User: The target is an immunity protein 35 domain-containing protein from Lysobacter, possibly just one domain of it, and the binder is a nanobody.

Target sequence: MAAIDFEAARHLAQTRIASHAHLGQDEFVLVPEHTRETARGWVFFYNSREFVETGNASAMLAGNGPILVERDGTVIDLPTHCDWEEAIRTP

Starting nanobody: EVQLVESGGGLVQPGGSLTLSCAASGFTFSTSAMAWYRQAPGKKRELVAYIDNTDLTLYMKSVKGRFTISRDNAKNSVYLQMNSLRAEDTAVYYCAAKERGSTEVYWGQGTLVTVSS

Predicted complex (target, then binder):
């Protein structure tokens, strides 16, 4: 079984965050400088494009959890109520 | 009733430090995003620093490395540590909050920071 590379993982994360956007809302974008690689895979963080580009308070996302993409391509929405590092340690 | 109460503003010399605090009540703090904005005379209000419920932070370029945002969910509080202050940091600083799933942004009343010799 082949492990996916980072670019494939990033594409899967982009697809997942697109599915969280409601029709007519701003696009969601990854914040790539915060992406963390772990033994389990990659953790991606995101917000709205408008907030990242302009700082407009109305566009800020709240309560969105990061996205874990595992090395086999499994995509997991991490919980928002605890530290993401703790979340990836719990099988 | 939602309340955001800023404190810690004041007059400080260039190169000095201040810590701003924002005490929150009336909403679920632990899943909310928090931010500091500032407004200088004659300018639009601008984002200074942001922290979400996972402790992901974003900073405006001019403050990165000098300012640190942090949160304490047990105290329902967000902080802004401001170091190496410059005259251009003079502004009214506002705490902002957005709850999960909400379109509304809550604002505090602001605290004045003056950086002057």
């Amino acid at each position: 079984m082949a492990a996916i590379d980072f670019e494939a993982a990033r594409h899967l994360a982009q697809t997942r965050i697109a599915s969280h956007a409601h029709l007519g809302q701003d696009e969601f974008v990854l914040v790539p400088e915060h992406t963390r690689e772990t033994a389990r895979g990659w953790v991606f963080f995101y917000n709205s494009r408008e907030f990242v580009e302009t700082g407009n308070a109305s566009a800020m996302l709240a309560g969105n959890g990061p996205i874990l993409v595992e090395r086999d391509g499994t995509v997991i929405d991490l919980p928002t109520h605890c530290d993401w590092e703790e979340a990836i340690r719990t099988p | 009733e939602v309340q955001l109460v800023e404190s810690g503003g004041g007059l400080v010399q260039p190169g000095g430090s201040l810590t701003l605090s924002c005490a929150a009540s009336g909403f679920t703090f632990s899943t909310s995003a928090m931010a500091w904005y500032r407004q200088a005379p004659g300018k639009k209000r601008e984002l200074v620093a942001y922290i979400d419920n996972t402790d992901l932070t974003l900073y405006m370029k001019s403050v990165k490395g000098r300012f640190t945002i942090s949160r304490d969910n047990a105290k329902n509080s967000v902080y802004l540590q401001m170091n190496s202050l410059r005259a251009e940091d003079t502004a009214v600083y506002y705490c902002a909050a957005k709850e999960r799933g909400s379109t509304e942004v809550y604002w505090g009343q602001g605290t004045l920071v003056t950086v002057s010799s």

What is the site like?

Reply: It combines hydrophobic target residues, including Phe45, Phe51, Ala57, Met60, Ala62 and Trp84, with a polar stretch formed by Glu33, His34 and Arg36. All structures and binding outcomes here are computed, not measured. Numbering runs sequentially along each chain rather than following an antibody scheme.

User: The first round puts isoleucine in place of Asp52, a binder CDR2 residue with no stable target contact. What happens?

Reply: The design is predicted to bind better and becomes the baseline, the best so far, on which further replacements build. Ile52 grazes target Asn47, Leu61 and Ala62, while binder Tyr50 gives up its hydrogen bonds and settles against target His34. Removing an unpaired charge beside nonpolar surface probably helps.

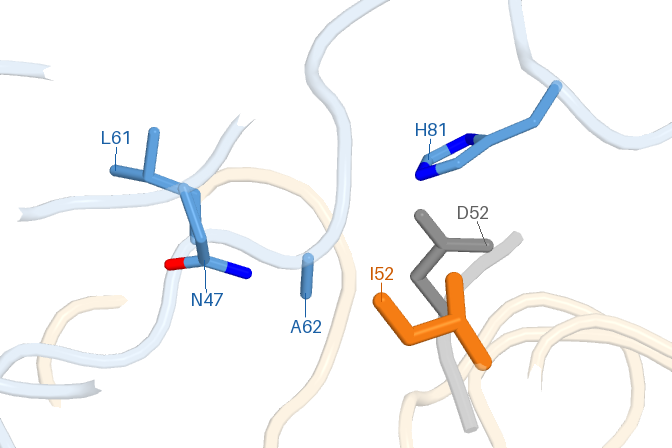
Isoleucine in place of Asp52 near target Asn47, Leu61 and Ala62, with the old side chain gray, the new one orange and target residues blue. In every panel, a dashed line is a polar contact in that particular model; some don't hold up in repeat predictions, and the text doesn't count them.

User: What about aspartate in place of Ala33, tyrosine in place of Leu56, arginine in place of Glu99 and lysine in place of Arg100?

Reply: In the binder, CDR1's Ala33 lies against target Met60 and Ala62, and CDR2's Leu56 against target His34 and Phe45. In CDR3, Glu99 brushes target Ala62 and Arg100 meets target Gly63. The set is expected to reduce affinity sharply, so the baseline stays. No reliable binding arrangement emerges; a charge beside target Met60 is one possible cause.

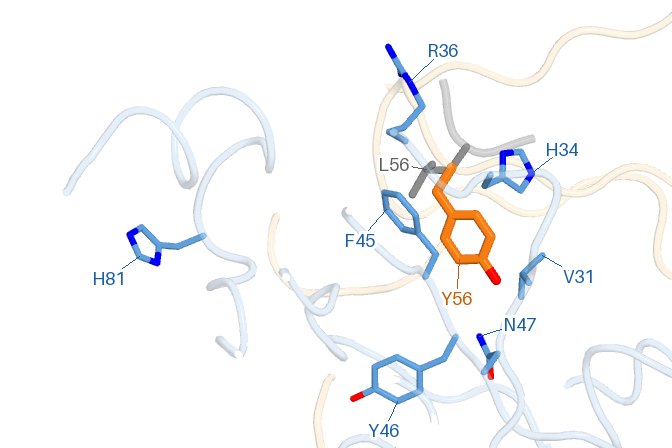
Tyrosine in place of Leu56, with target His34, Arg36 and Phe45.

User: And tyrosine in place of Ile52, alanine in place of Asn53, glycine in place of Leu56 and lysine in place of Thr103?

Reply: Of these binder residues, only Leu56 sits firmly on the target. Ile52 has its light contacts, Asn53 grazes target Cys82, and CDR3's Thr103 has no regular partner. This design is predicted to bind far worse and is dropped. The nanobody shifts, its Tyr52 reaching target Phe45 and the Tyr46 backbone, while Gly56 hardly meets Phe45. Added bulk at 52 and lost hydrophobic cover at 56 may both contribute.

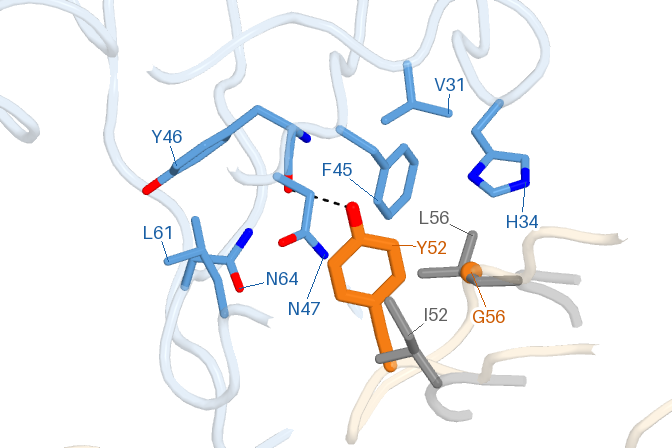
Tyrosine in place of Ile52 and glycine in place of Leu56, with target His34, Phe45 and Tyr46.

User: Lys98 in CDR3 rests on target Met60 and hydrogen-bonds to the target backbone at Ser58 and Met60. How does tryptophan in place of Lys98 fare?

Reply: It is predicted to boost binding and joins the baseline. The indole lies against target Phe51, Ala57, Met60 and Ala62 and hydrogen-bonds to the Ala57 backbone. Covering this hydrophobic patch apparently outweighs the loss of binder Ala33's contacts and a hydrogen bond from binder Tyr37.

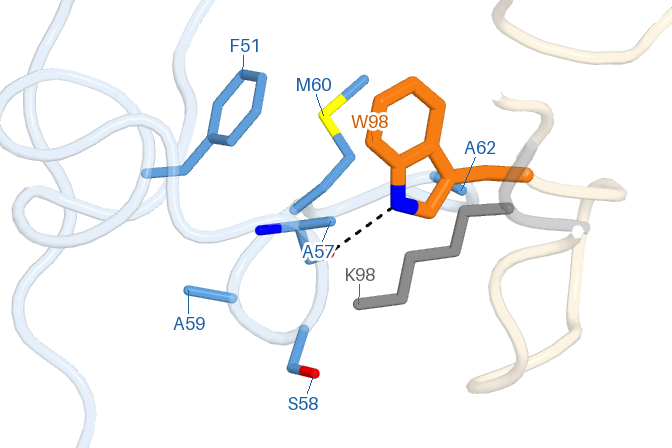
Tryptophan in place of Lys98, with target Phe51, Ala57, Met60 and Ala62.

User: CDR2's Thr57 hydrogen-bonds through its backbone to target His34. What does serine in place of Thr57 do?

Reply: Predicted binding is about the same, so threonine stays. The bond persists, presumably because it doesn't depend on the side chain, and a new contact between binder Ile52 and target Phe45 brings no evident gain.

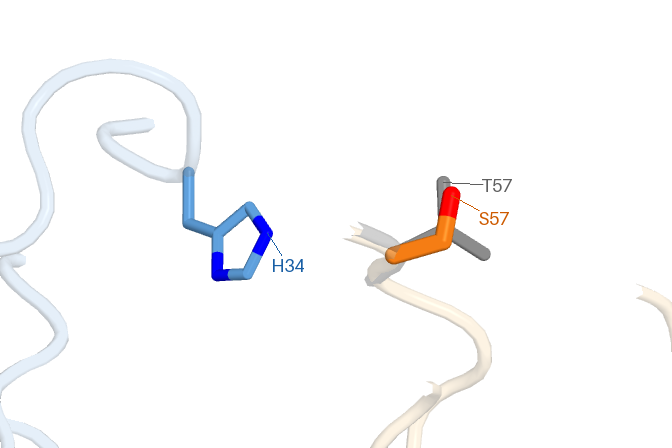
Serine in place of Thr57, with target His34.

User: Suppose CDR2 takes phenylalanine in place of Tyr50, leucine in place of Ile52, tyrosine in place of Thr57 and asparagine in place of Leu58?

Reply: Binder Tyr50, Thr57 and, faintly, Ile52 all contact target His34. Tyr50 also meets target Phe51, and Leu58 leans on target Glu33. The combination is computed to be strongly unfavorable and is discarded. The modelled complex is too uncertain to show which replacement is responsible.

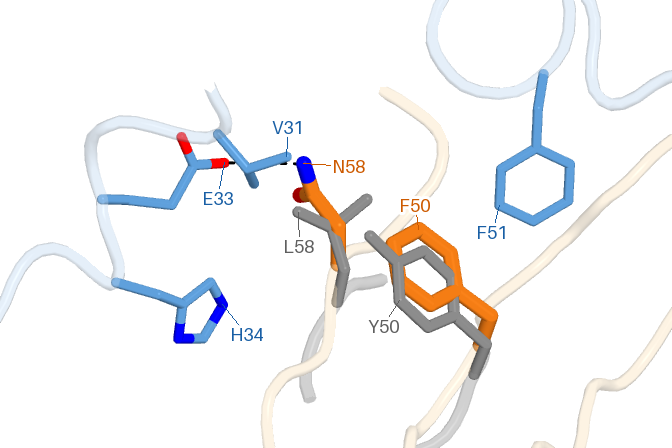
Asparagine in place of Leu58 and phenylalanine in place of Tyr50, with target Glu33, His34 and Phe51.

User: What comes of glycine in place of Asp55, proline in place of Thr57, lysine in place of Trp98 and glutamine in place of Glu99?

Reply: The backbones of binder Asp55 and Thr57 bond to target Arg36 and His34 respectively, Trp98 covers the hydrophobic patch, and Glu99 skims target Ala62. Expected affinity is essentially unchanged, and the baseline holds. Gly55 loses contact, Pro57 and Gln99 behave like their predecessors, and Lys98 regains its backbone bonds to the target. The contacts don't explain why losing tryptophan carries no net cost here.

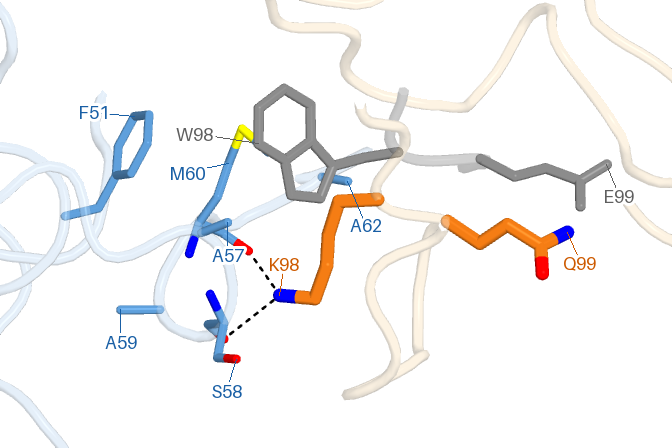
Lysine in place of Trp98 and glutamine in place of Glu99, with target Phe51, Met60 and Ala62.

User: And tryptophan in place of Asp55 alone, where the CDR2 backbone bonds to target Arg36?

Reply: That is predicted to diminish binding, so aspartate remains. Trp55 spreads over target Arg36, Phe45 and Trp84, but the backbone bond disappears. Since the glycine design also lacks that bond, the ring's bulk may be part of the trouble. More contact need not mean a better fit.

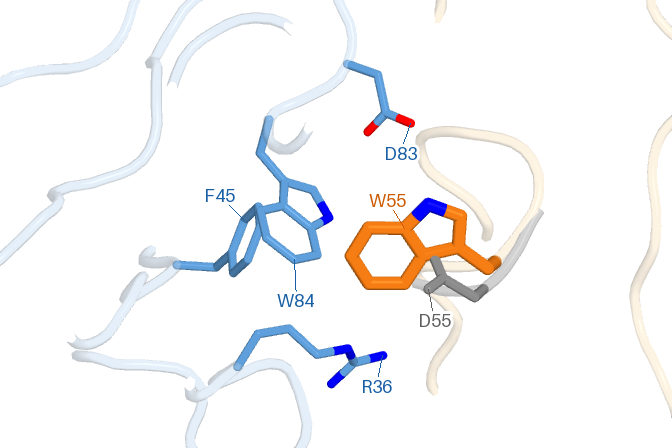
Tryptophan in place of Asp55, with target Arg36, Phe45 and Trp84.

User: The next round has serine in place of Leu58, which leans on target Glu33, and glutamate in place of Thr103, which has no lasting contact. The result?

Reply: The pair is expected to enhance affinity, and both enter the baseline. Ser58 hydrogen-bonds to target Glu33 and His34, and binder Asp55 gains a salt bridge to target Arg36. Glu103 finds no partner. A small hydroxyl probably suits this polar stretch better than leucine, though this round doesn't separate the two replacements.

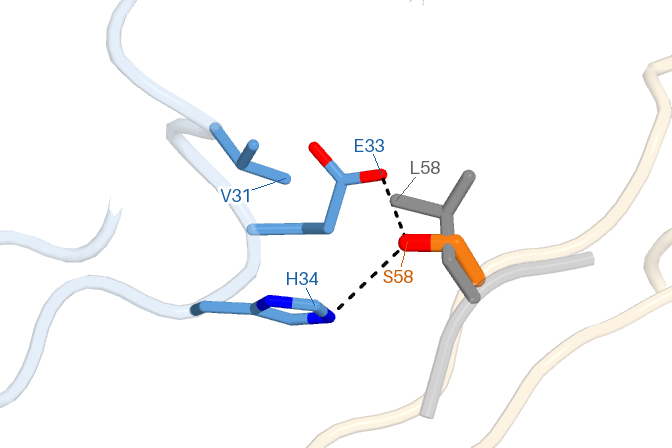
Serine in place of Leu58, with target Val31, Glu33 and His34.

User: What about leucine in place of Ser58 with lysine in place of Trp98, at the polar stretch and hydrophobic patch respectively?

Reply: This design is predicted to bind worse, and neither reversal is kept. Leu58 touches target Glu33 without hydrogen bonding, Lys98 recovers its earlier bonds but misses target Phe51 and Ala57, and binder Asp55 loses its backbone bond. Either replacement could contribute.

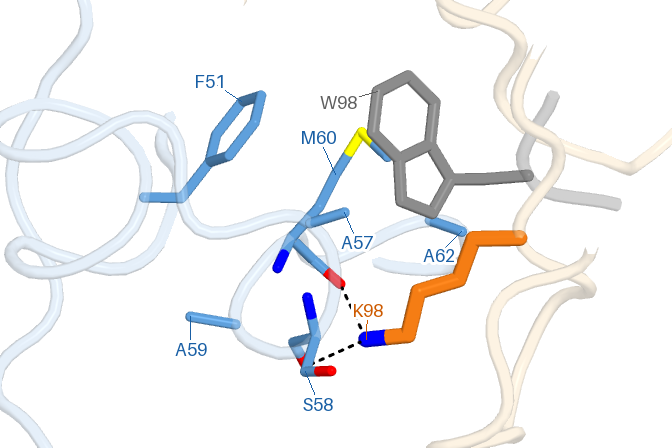
Lysine in place of Trp98, with target Phe51, Ala57, Ser58 and Met60.

User: Consider glutamine in place of Leu56, alanine in place of Thr57, leucine in place of Ser58 and threonine in place of Arg100.

Reply: The three CDR2 residues share target His34, with Leu56 also on target Phe45 and Ser58 bonded to target Glu33. Binder Arg100 now bonds to the target's Thr80 backbone. The set is computed to be unfavorable, leaving the baseline intact. Gln56 adds a bond to the target's His34 backbone and Ala57 keeps its bond, but Leu58 and Thr100 form none. The lost hydrogen bonds plausibly outweigh the gain.

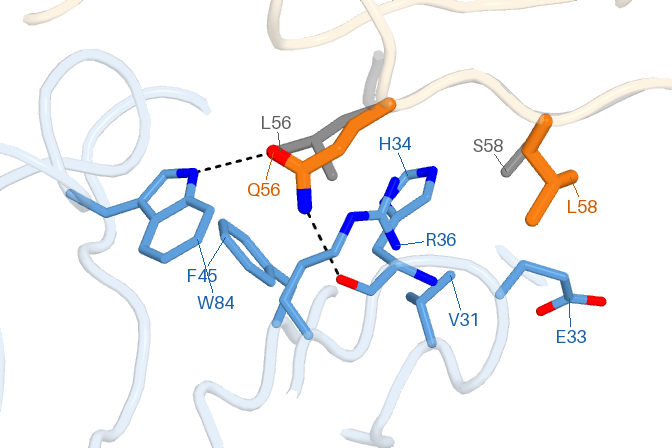
Glutamine in place of Leu56 and leucine in place of Ser58, with target Glu33, His34, Arg36 and Phe45.

User: How about tryptophan in place of Tyr50, serine in place of Thr57, asparagine in place of Ser58 and leucine in place of Trp98?

Reply: Binder Tyr50 sits against target His34 and Phe51, Thr57 and Ser58 bond to the polar stretch, and Trp98 covers the hydrophobic patch. Together the replacements are predicted to diminish binding greatly and are rejected. Trp50 and Ser57 preserve the old contacts, but Asn58 only skims the surface, Leu98 misses target Phe51 and Ala57, and binder Asp55 loses its bonds to target Arg36. Weakening both regions at once may explain the large drop.

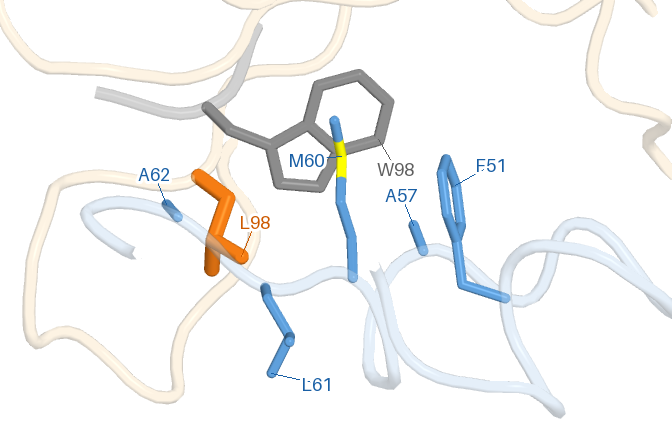
Leucine in place of Trp98, with target Phe51, Met60, Leu61 and Ala62.

User: CDR2's Thr54 has no consistent target contact. What does alanine in place of Thr54 do?

Reply: It is computed to be roughly neutral, so the baseline stands. Alanine makes no contact either, suggesting that this side chain matters little to the interface.

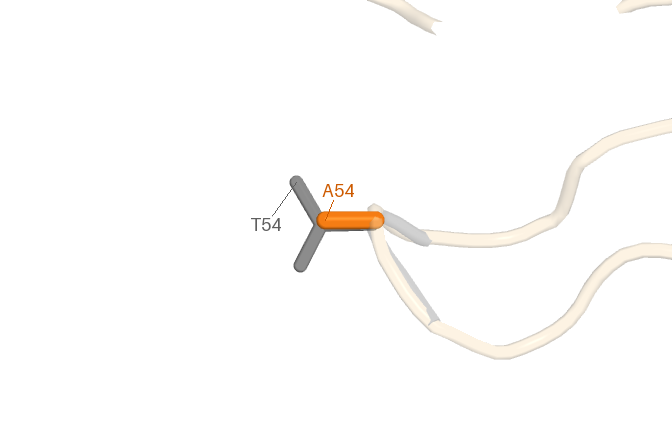
Alanine in place of Thr54, with no target residue near enough to draw.

User: And glutamine in place of Asp55, the partner of target Arg36, plus tyrosine in place of Trp98 on the hydrophobic patch?

Reply: These are expected to reduce affinity steeply and aren't retained. Gln55 loses both the salt bridge and the backbone bond. Tyr98 keeps target Ala57 and Met60 but lacks the indole's hydrogen bond and its reach to target Phe51 and Ala62. Charge at 55 and ring shape at 98 may both matter.

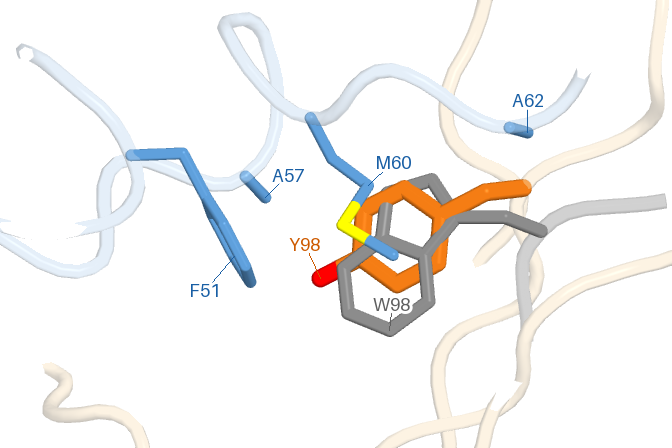
Tyrosine in place of Trp98, with target Phe51, Ala57, Met60 and Ala62.

User: What follows from alanine in place of Asn53, alanine in place of Thr54, isoleucine in place of Leu56 and valine in place of Gly101?

Reply: Binder Asn53 now brushes target Asp83 and Trp84, and Leu56 lies on target His34 and Phe45. Binder Thr54 and CDR3's Gly101 have no stable contacts. The design is predicted to bind better and becomes the baseline. Ile56 keeps leucine's partners and adds target Arg36 and Trp84, while contacts at the other three positions are unchanged. Isoleucine's branching may fit this surface better, but its effect isn't isolated.

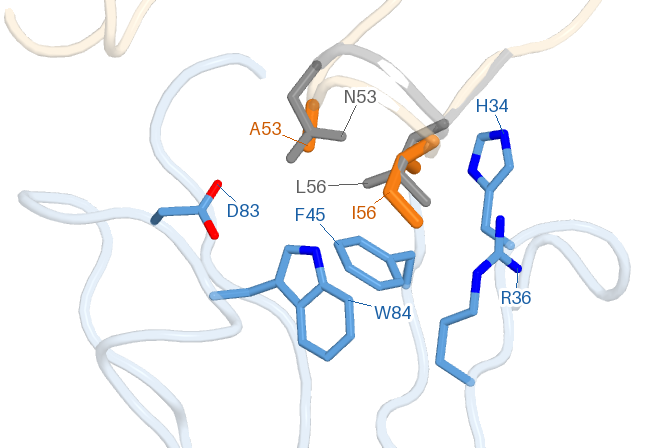
Isoleucine in place of Leu56 and alanine in place of Asn53, with target His34, Arg36, Phe45 and Trp84.

User: What about leucine in place of Ser58 by itself, where serine bonds to target Glu33 and His34?

Reply: The replacement is computed to be unfavorable, so serine stays. Leucine rests on target His34, but its side chain cannot hydrogen-bond. This round isolates position 58 and supports the inference that serine's polar contacts matter.

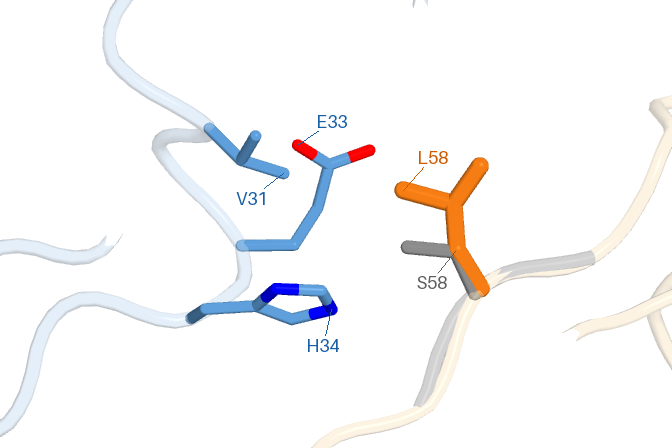
Leucine in place of Ser58, with target Val31, Glu33 and His34.

User: And isoleucine in place of Ser58 at that same spot, with alanine in place of Glu99, which grazes target Ala62?

Reply: This design is predicted to bind far worse, and the baseline is unchanged. Ile58 meets target Val31 and His34 without serine's hydrogen bonds, and Ala99 loses contact. A hydrophobic residue at 58 again seems a poor match, though alanine may share the blame.

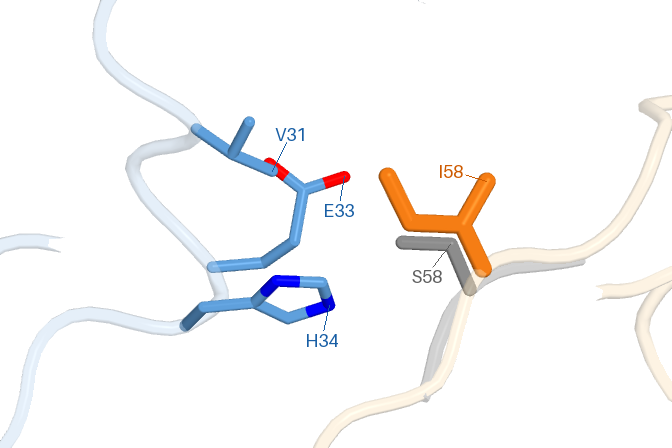
Isoleucine in place of Ser58, with target Val31, Glu33 and His34.

User: Which design is best overall?

Reply: The current baseline, which differs from the start by Ile52, Ala53, Ala54, Ile56, Ser58, Trp98, Val101 and Glu103. It is predicted to bind far better than the starting nanobody, with a confidently modelled interface.

Its sequence: EVQLVESGGGLVQPGGSLTLSCAASGFTFSTSAMAWYRQAPGKKRELVAYIIAADITSYMKSVKGRFTISRDNAKNSVYLQMNSLRAEDTAVYYCAAWERVSEEVYWGQGTLVTVSS

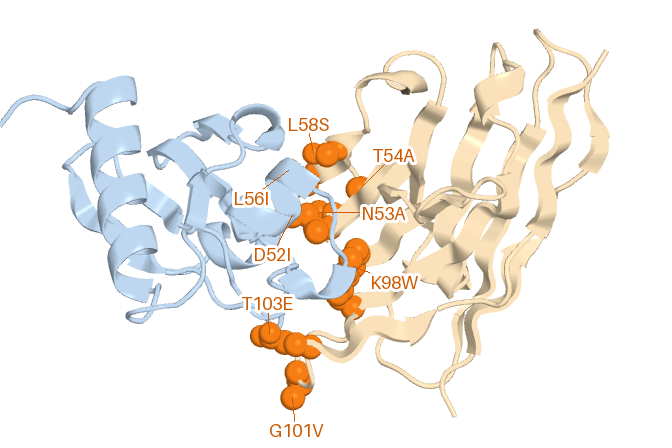
The whole final complex, with the target pale blue, the binder pale orange and side chains that differ from the start as orange spheres.

User: So what does this target want from a binder?

Reply: The predictions favor tryptophan at binder position 98, covering target Phe51, Ala57, Met60 and Ala62, supported by the nanobody's Tyr37, Leu47, Tyr50 and Trp107. Nearby, binder Arg100 hydrogen-bonds to target Thr80, and binder Glu103 now lies against target Ala62 and Gly63.

In CDR2, they favor a small hydroxyl at 58 for target Glu33 and His34, aspartate at 55 for target Arg36, a branched hydrophobic residue at 56 over target Phe45, and isoleucine over aspartate at 52. Position 57 works through its backbone and tolerates serine, while 54 tolerates alanine.

They disfavor leucine or isoleucine at 58 and a bulky ring at 55. Designs with leucine or tyrosine at 98, glycine at 56 or aspartate at 33 are also predicted to bind far worse, although those residues appear only alongside other replacements.